Refining a nanobody against a DUF3168 domain-containing protein

A phenylalanine in a loop marks the site addressed on the target, a DUF3168 domain-containing protein. Around it lie two prolines and helical stretches that mix small alanines with polar and charged side chains. The binder is a nanobody of 115 residues, and both chains are numbered sequentially rather than by an antibody scheme. Every structure and binding outcome described here is computed, not measured.

Target sequence: MKQPTPLQLREAVEAALRDGDVTPGTYTWPNGAQTPALYTGDPPEGVTVTGLEVLIPATPDSDVISTFAGAITIDRYPIRAVAHDGQSLTPFFTALASAFRSVAAPQVLQATDRYPDQILVTVTP

Starting nanobody: QLQLVESGGGLVQAGGSMRLSCAASRNIVNYDMGWHRQAPGKQRELVAKIDDDGTDYADSVKGRFTISRDNTKNTVYLQMNSLKVEDTAVYYCAAKLGFLIRPYWGQGTQVTVSS

Here is the predicted structure of the unmutated complex.
């Protein structure tokens, strides 16, 4: 019932990674600006990405469960980690599993040109 | 990042009263809030908590301490009455989201109760 706001989820992920000594890589934008490769919502276009990219959903995958007291919504947040430089994604999973109470086993996804090495780690508030 | 800043601690005589405040840098509506304390040489212990289901207190402070929250000010309070020397400790504010294992902590405020 107490669902995180997008900002609360983002800050929780950032804290989990920091506590686990996991550092996001770098977005280099077309104007040359560099920011950490951690983003909420649809992946940014036109950036060059190095290292670990972390993509946080803006909206959850929701299930509605009927109970005697009414409907309960269960929100799931699949967080995507992409290794752009061949690094292991196990530290990312470990960092989230150490911080979040309910973390599903990582789902390994097929590589694409945009996502050369990727997993989903789903957290359930 | 959520930041918590405690205030209101200090020196007080036994039998006295003191009110601690914890100001949060973000809206705290979704957080379970609490006060913990740590006396020298002892483990940190829960003193009081407040969530959607109500309040709960350590046995050693029931009837003397009251936790409350003002969500419009992003602030949590601990009213401490009938203070005893054994209440001397550093008091920490904690904020916890239910899906996280660990709370966010403040830096603490010293409460010293003299006889």
């Amino acid at each position: 019932m107490k669902q995180p706001t997008p900002l609360q989820l983002r800050e929780a992920v950032e804290a989990a990674l920091r506590d686990g000594d996991v550092t996001p890589g770098t977005y280099t934008w077309p104007n040359g600006a560099q920011t950490p490769a951690l983003y909420t919502g649809d992946p940014p276009e036109g950036v060059t990405v190095t290292g670990l990219e972390v993509l946080i959903p803006a909206t959850p995958d929701s299930d509605v469960i009927s109970t005697f007291a009414g409907a309960i919504t269960i929100d799931r947040y699949p967080i995507r980690a992409v290794a752009h430089d061949g690094q292991s994604l196990t530290p990312f999973f470990t960092a989230l599993a150490s911080a979040f109470r309910s973390v599903a086993a990582p789902q390994v996804l097929q590589a694409t040109d945009r996502y050369p090495d990727q997993i989903l780690v789903t957290v359930t508030p | 990042q959520l930041q918590l800043v405690e205030s209101g601690g200090g020196l007080v005589q036994a039998g006295g009263s003191m009110r601690l405040s914890c100001a949060a840098s973000r809206n705290i509506v979704n957080y379970d809030m609490g006060w913990h304390r740590q006396a020298p040489g002892k483990q940190r212990e829960l003193v009081a908590k407040i969530d959607d289901d109500g309040t709960d207190y350590a046995d050693s402070v029931k009837g003397r301490f009251t936790i409350s929250r003002d969500n419009t000010k992003n602030t949590v309070y601990l009213q401490m009455n009938s203070l005893k020397v054994e209440d001397t400790a550093v008091y920490y504010c904690a904020a916890k989201l239910g899906f996280l294992i660990r709370p966010y902590w403040g830096q603490g405020t010293q409460v010293t109760v003299s006889s």

Target residues are always identified as such, and all others belong to the binder. In the starting model, the third complementarity-determining region (CDR3) lays L97, F99, L100 and I101 across the site. In CDR1, R26 forms a salt bridge with target E11, while D32 of CDR1 and D52 of CDR2 pair with target K2. Each design is made from the baseline, the best sequence so far, which at first is the starting nanobody.

After the replacements Y31->F/L100->Y, the binder is predicted to hold the target far more loosely than the baseline does. Y31 in CDR1 only grazes target K2 and Q8, whereas L100 rests against target A12 and F100. A tyrosine may be too bulky for that spot, but the variant has no reliable modelled position, and the two effects cannot be separated.

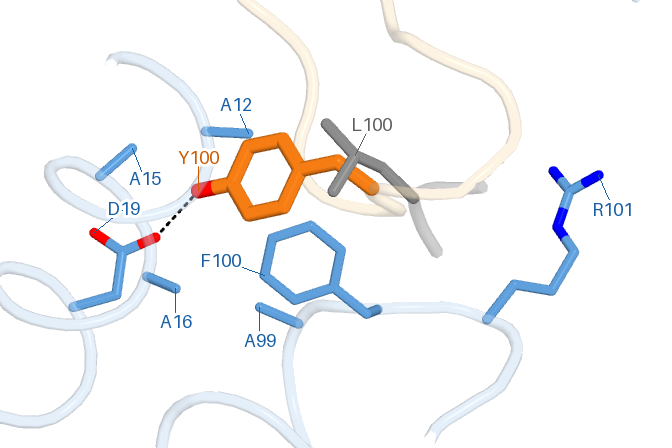
L100->Y is shown near target A12, A99 and F100, with the old side chain in gray, the new one in orange and target residues in blue. Only one of the repeated predictions is pictured each time, with dashes for its possible hydrogen bonds; the text goes by what most predictions agree on, which may be fewer bonds.

Y31->D/F99->W is predicted to be a large impairment to binding. F99 sits among target P4, A12, F100 and P125, and its backbone hydrogen-bonds to that of target R101. The variant cannot be placed with confidence. Tryptophan could overfill this nonpolar patch, or the new charge at position 31 could be unwelcome.

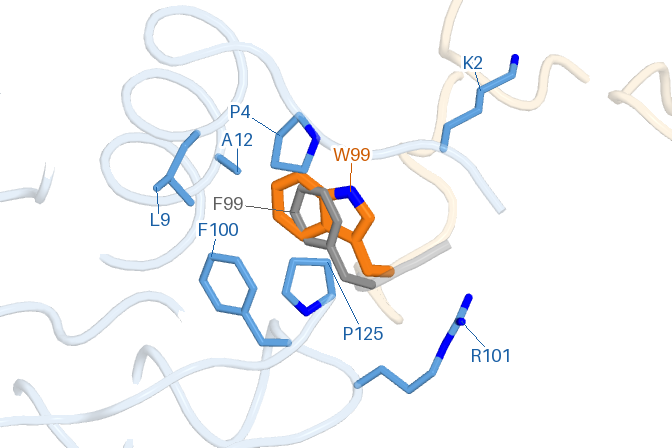
F99->W is shown among target P4, L9, A12, F100 and P125.

Versus the baseline, the L97->I design is expected to be the weaker binder. L97 lies against target Q8, and with isoleucine no dependable complex emerges. The two side chains are isomers of similar hydrophobicity, so the likely cause is shape: isoleucine branches right beside the backbone.

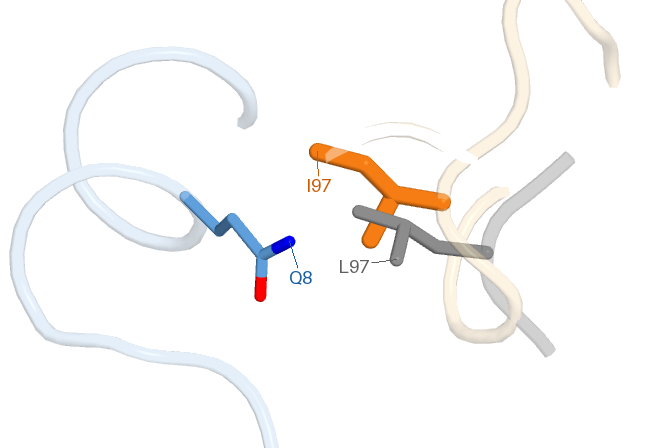
L97->I is shown beside target Q8.

The N30->S/L100->I design is classed by prediction as strongly affinity-reducing. N30 in CDR1 hydrogen-bonds to target Q8 and to the backbone of target Q3. Serine may be too short to do the same, and isoleucine may fit poorly against target A12 and F100. With the variant's placement uncertain, either could be responsible.

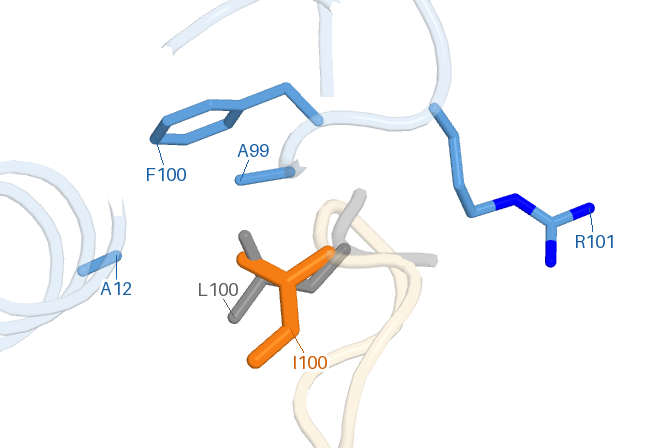
L100->I is shown with target A12, A99, F100 and R101.

Once G98->R/L100->I is introduced, the binder is expected to bind much more loosely. G98 makes a backbone hydrogen bond to target R101, and a large, positive arginine might crowd or repel that target residue. However, no trustworthy structure results, and L100->I is again a possible cause.

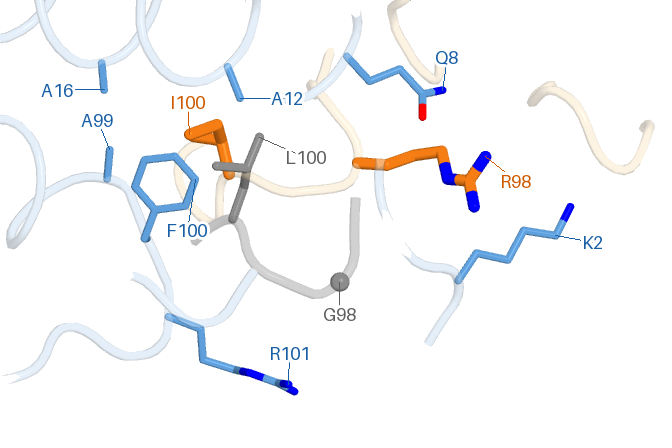
G98->R/L100->I is shown with target Q8, A12, F100 and R101.

After N27->Q/R102->L, the modelled hold on the target is looser than the baseline's. N27 in CDR1 only brushes target Q8, while R102 in CDR3 hydrogen-bonds to the backbone of target S98. A leucine side chain cannot donate such a bond, which may matter, although the variant's geometry is unresolved. The starting nanobody remains the baseline.

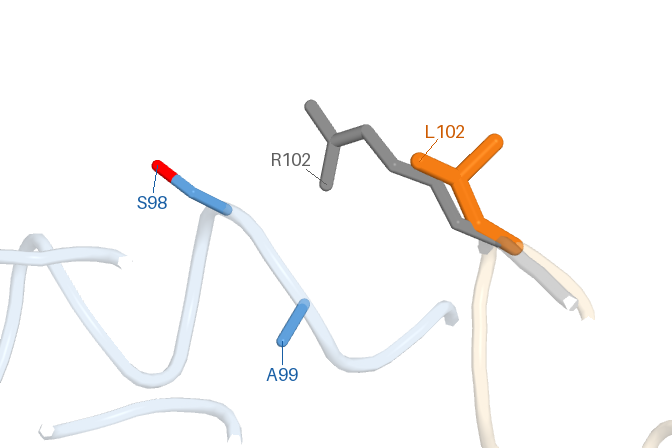
R102->L is shown beside target S98 and A99.

L97->H is predicted to be a large improvement in binding. Where leucine leaned on target Q8, histidine hydrogen-bonds to target E11 and rests against target A12. Its ring offers both a polar nitrogen and a flat face, which plausibly suits a carboxylate next to a methyl group.

The whole binder also shifts. R26 gives up its salt bridge with target E11 and approaches the like-charged target R18, and N30 moves a hydrogen bond from target Q8 to target E11. D32 loses its pairing with target K2, which F99 now touches. L97->H is carried forward as the new baseline.

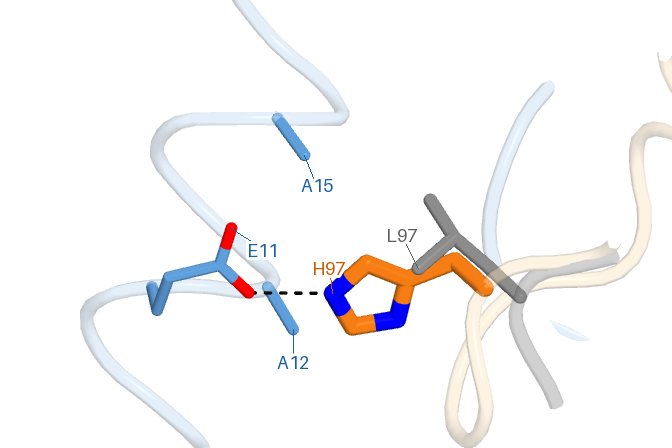
L97->H is shown with target E11, A12 and A15, with the old binder laid onto the new pose.

Versus this baseline, D52->L/I101->N is expected to give the weaker binder. Leucine cannot keep the salt bridge from position 52 to target K2, though the neighboring D53 takes it up. N101 retains the backbone hydrogen bond to target A99 but loses isoleucine's packing against target A99 and R101. This design alone cannot apportion the loss.

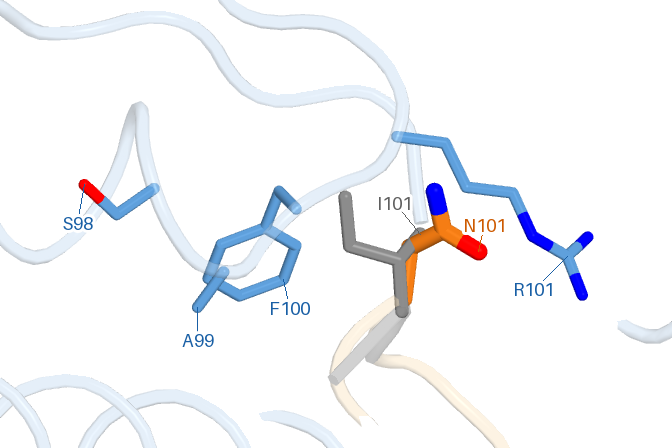
I101->N is shown with target S98, A99, F100 and R101.

On its own, I101->N is classed as affinity-reducing in the prediction. Again the backbone bond survives while the side-chain packing disappears, and a new contact between L100 and target A12 does not make up for it. The nonpolar surface of isoleucine therefore seems useful, and its removal could be enough to explain the previous design.

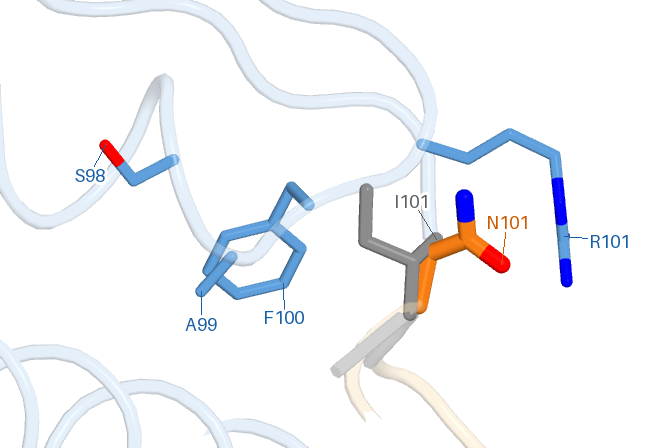
The single replacement I101->N is shown against target residues S98 to R101.

Once F99->V is made, the binder is expected to bind much more loosely. In the baseline, the phenyl ring spans target K2, Q3, P4, Q8 and P125. Valine is short and branches next to the backbone, so it may fail to reach across this patch. The variant has no reliable position on the target.

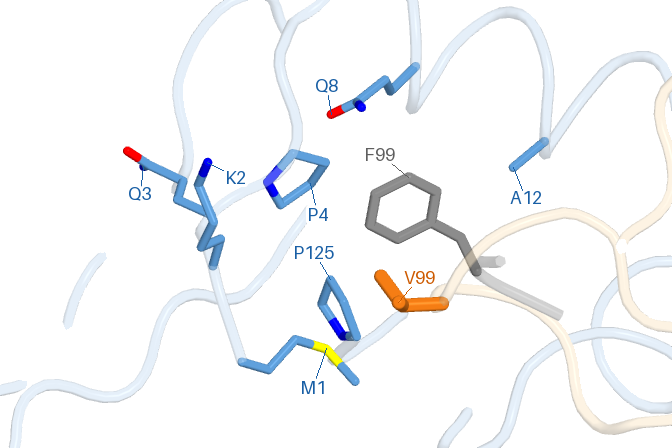
F99->V is shown among target K2, Q3, P4, Q8 and P125.

After D52->E/I101->N, the binder is predicted to hold the target more loosely than the baseline does. Glutamate preserves the salt bridge to target K2, but N101 shows the same packing deficit as before. H97 also loses its hydrogen bond to target E11. Contacts gained by L100 with target A12 and by Y104 with target D19 apparently do not compensate.

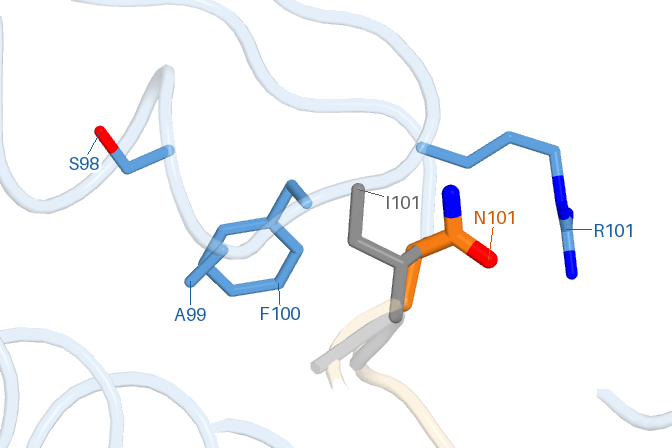
I101->N is shown beside target A99, F100 and R101.

I101->W is a large computed impairment to binding. Isoleucine fits against target A99 and R101 where the two backbones meet, and the tryptophan variant cannot be placed dependably. Its double ring may be too large for that space. Taken with the asparagine designs, this suggests that position 101 needs moderate size as well as nonpolar character.

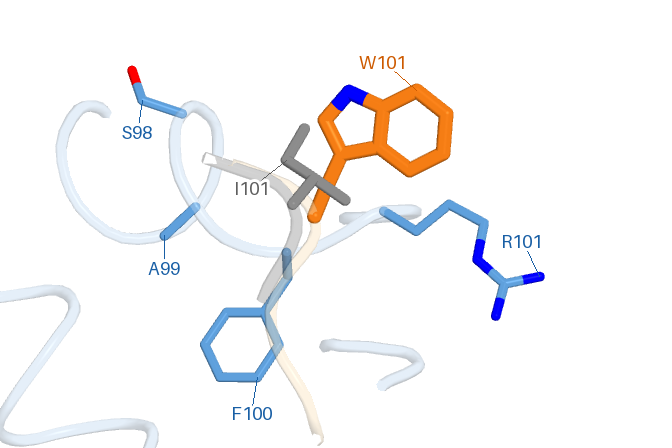
I101->W is shown with target S98, A99, F100 and R101.

Versus the baseline, H97->Q/F99->Y is predicted to give a far weaker binder. Glutamine can hydrogen-bond, but it lacks the ring that histidine sets beside target E11 and A12. Tyrosine adds a hydroxyl that may sit poorly near target P4 and P125. Without a trustworthy complex, both explanations remain open.

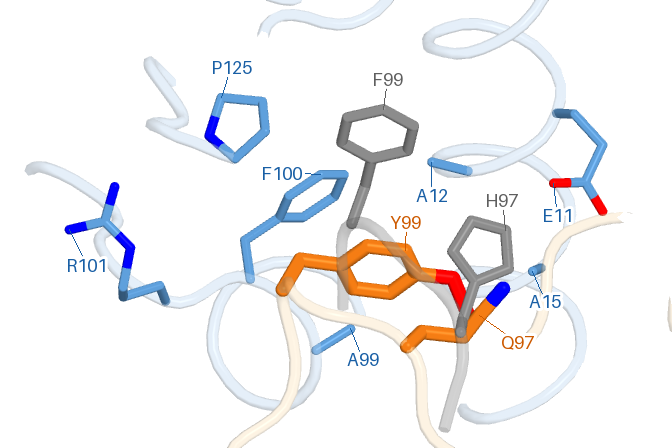
H97->Q/F99->Y is shown with target E11, A12, F100 and P125, with the variant laid onto the baseline's pose.

R26->H/D52->E is classed by prediction as strongly affinity-reducing. Histidine stays against target R18 and removes the close approach of two positive charges, which ought to help. However, E52 now hardly reaches target K2, H97 loses its bond to target E11, and F99 leaves target K2 and Q3. K96 also comes near the like-charged target R101. These scattered changes may outweigh the local relief, though neither replacement can be singled out.

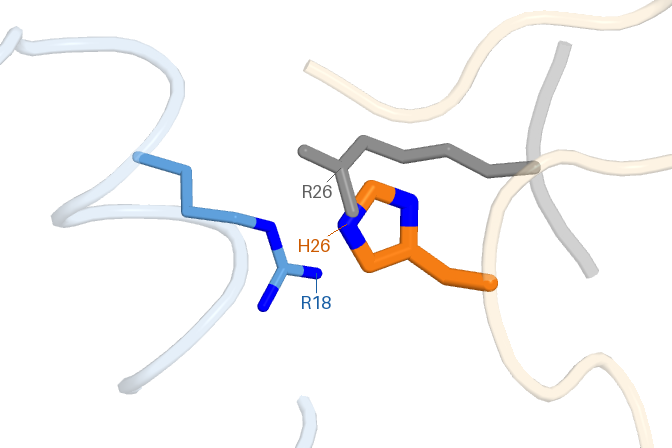
R26->H is shown beside target R18.

With K96->R/H97->I in place, the binder is expected to bind more loosely. Neither side chain at CDR3 position 96 makes a lasting target contact. I97 lies against target Q8, E11 and A12 but cannot hydrogen-bond to the glutamate, a plausible source of the loss. The binder also shifts, with D53 taking over from D52 at target K2 and F99 trading target K2 and Q3 for target M1.

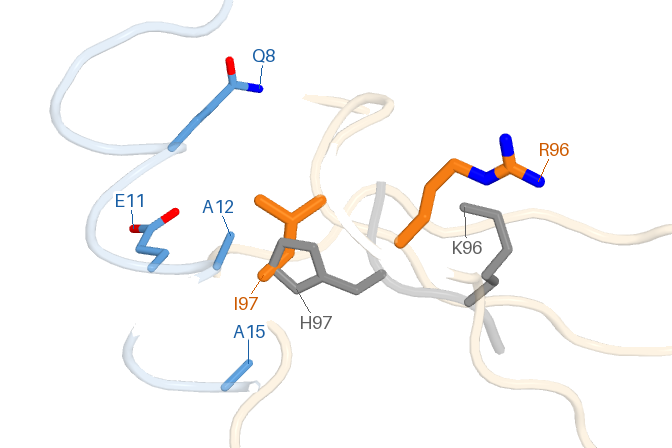
K96->R/H97->I is shown with target Q8, E11, A12 and A15.

After F99->Y/R102->L, the modelled hold is far looser than the baseline's, and the variant's position is uncertain. In this baseline R102 only skims target D19, whereas F99 is extensively engaged, so suspicion falls on the added hydroxyl. Still, each replacement has appeared in another unfavorable pair, and neither is tested alone.

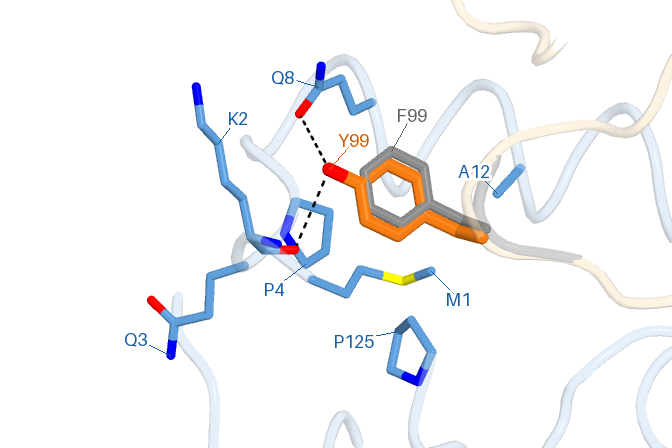
F99->Y is shown among target K2, Q3, P4, Q8 and P125.

D52->L/G98->I is a predicted improvement in binding. L52 gives up the salt bridge and merely grazes target K2, while I98 brushes target Q8 where glycine had no stable contact. These local contacts do not explain the gain. Elsewhere, N30 regains its hydrogen bond to target Q8, and L100 moves from target A15 to A12, so the benefit may come from a small adjustment of the loops. Both replacements join L97->H in the baseline.

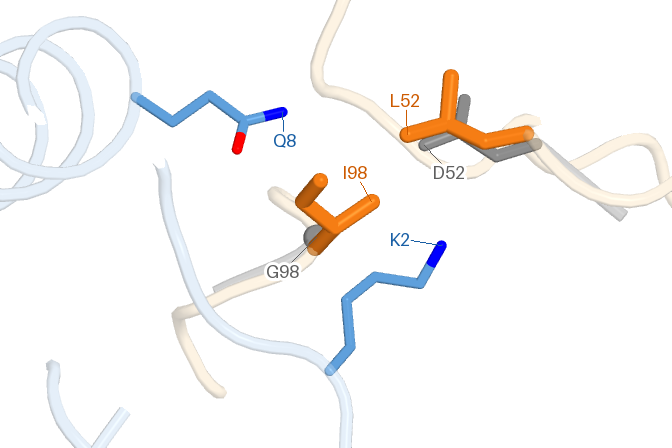
D52->L/G98->I is shown with target K2 and Q8.

Versus this baseline, F99->L/R102->K is expected to give the stronger binder. L99 keeps target P4, Q8 and P125 and exchanges the polar target K2 and Q3 for the nonpolar target L9 and A12. Longer than valine and more compact than phenylalanine, leucine may settle better against the helix. N30 and H97 gain packing against target Q8 and E11, respectively, while I101 loses some against target A99. K102 forfeits the salt bridge that R102 makes with target D19 in this baseline, so F99->L is the likelier source of the gain, although it is not isolated. Both replacements are kept.

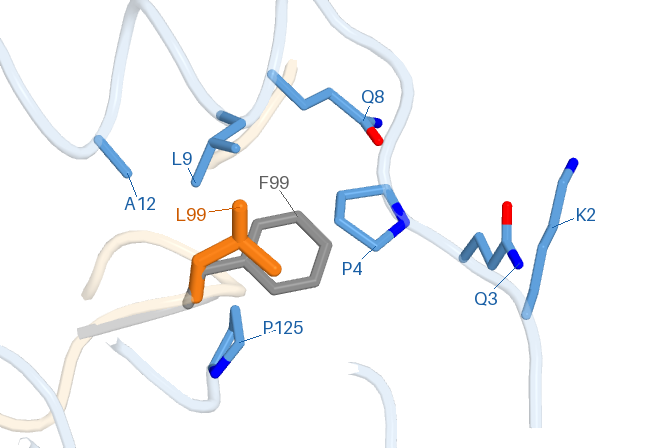
F99->L is shown among target P4, Q8, L9, A12 and P125.

The best design overall carries D52->L/L97->H/G98->I/F99->L/R102->K. It is predicted to bind far better than the starting nanobody, and its interface is modelled with confidence.

Final nanobody: QLQLVESGGGLVQAGGSMRLSCAASRNIVNYDMGWHRQAPGKQRELVAKIDLDGTDYADSVKGRFTISRDNTKNTVYLQMNSLKVEDTAVYYCAAKHILLIKPYWGQGTQVTVSS

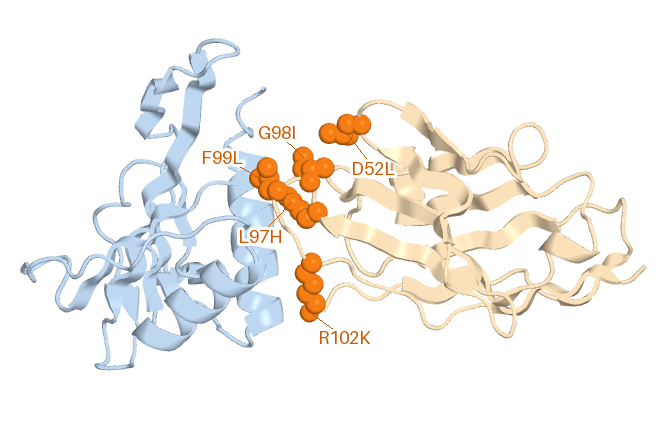
The final complex is shown with the target in pale blue, the binder in pale orange and the side chains that differ from the start as orange spheres.

Against this target, the predictions favor an interface carried mainly by CDR3. Position 97 does best with histidine, which both hydrogen-bonds to target E11 and covers target A12. This is the only gain traced to a single replacement. Next come three nonpolar side chains of moderate size: L99 among target P4, L9, A12 and P125, L100 against target A12, A99 and F100, and I101 against target R101, with its backbone bonded to target A99. Polar groups complete the edges, with N30 hydrogen-bonding to target Q8 and E11 and Y104 to target D19.

The predictions disfavor isoleucine at 97, a side chain as short as valine at 99, and a polar or very bulky one at 101. Tyrosine or tryptophan at 99 and tyrosine or isoleucine at 100 are also suspect, though only from paired replacements. Salt bridges to target K2 appear dispensable, since the final model has none.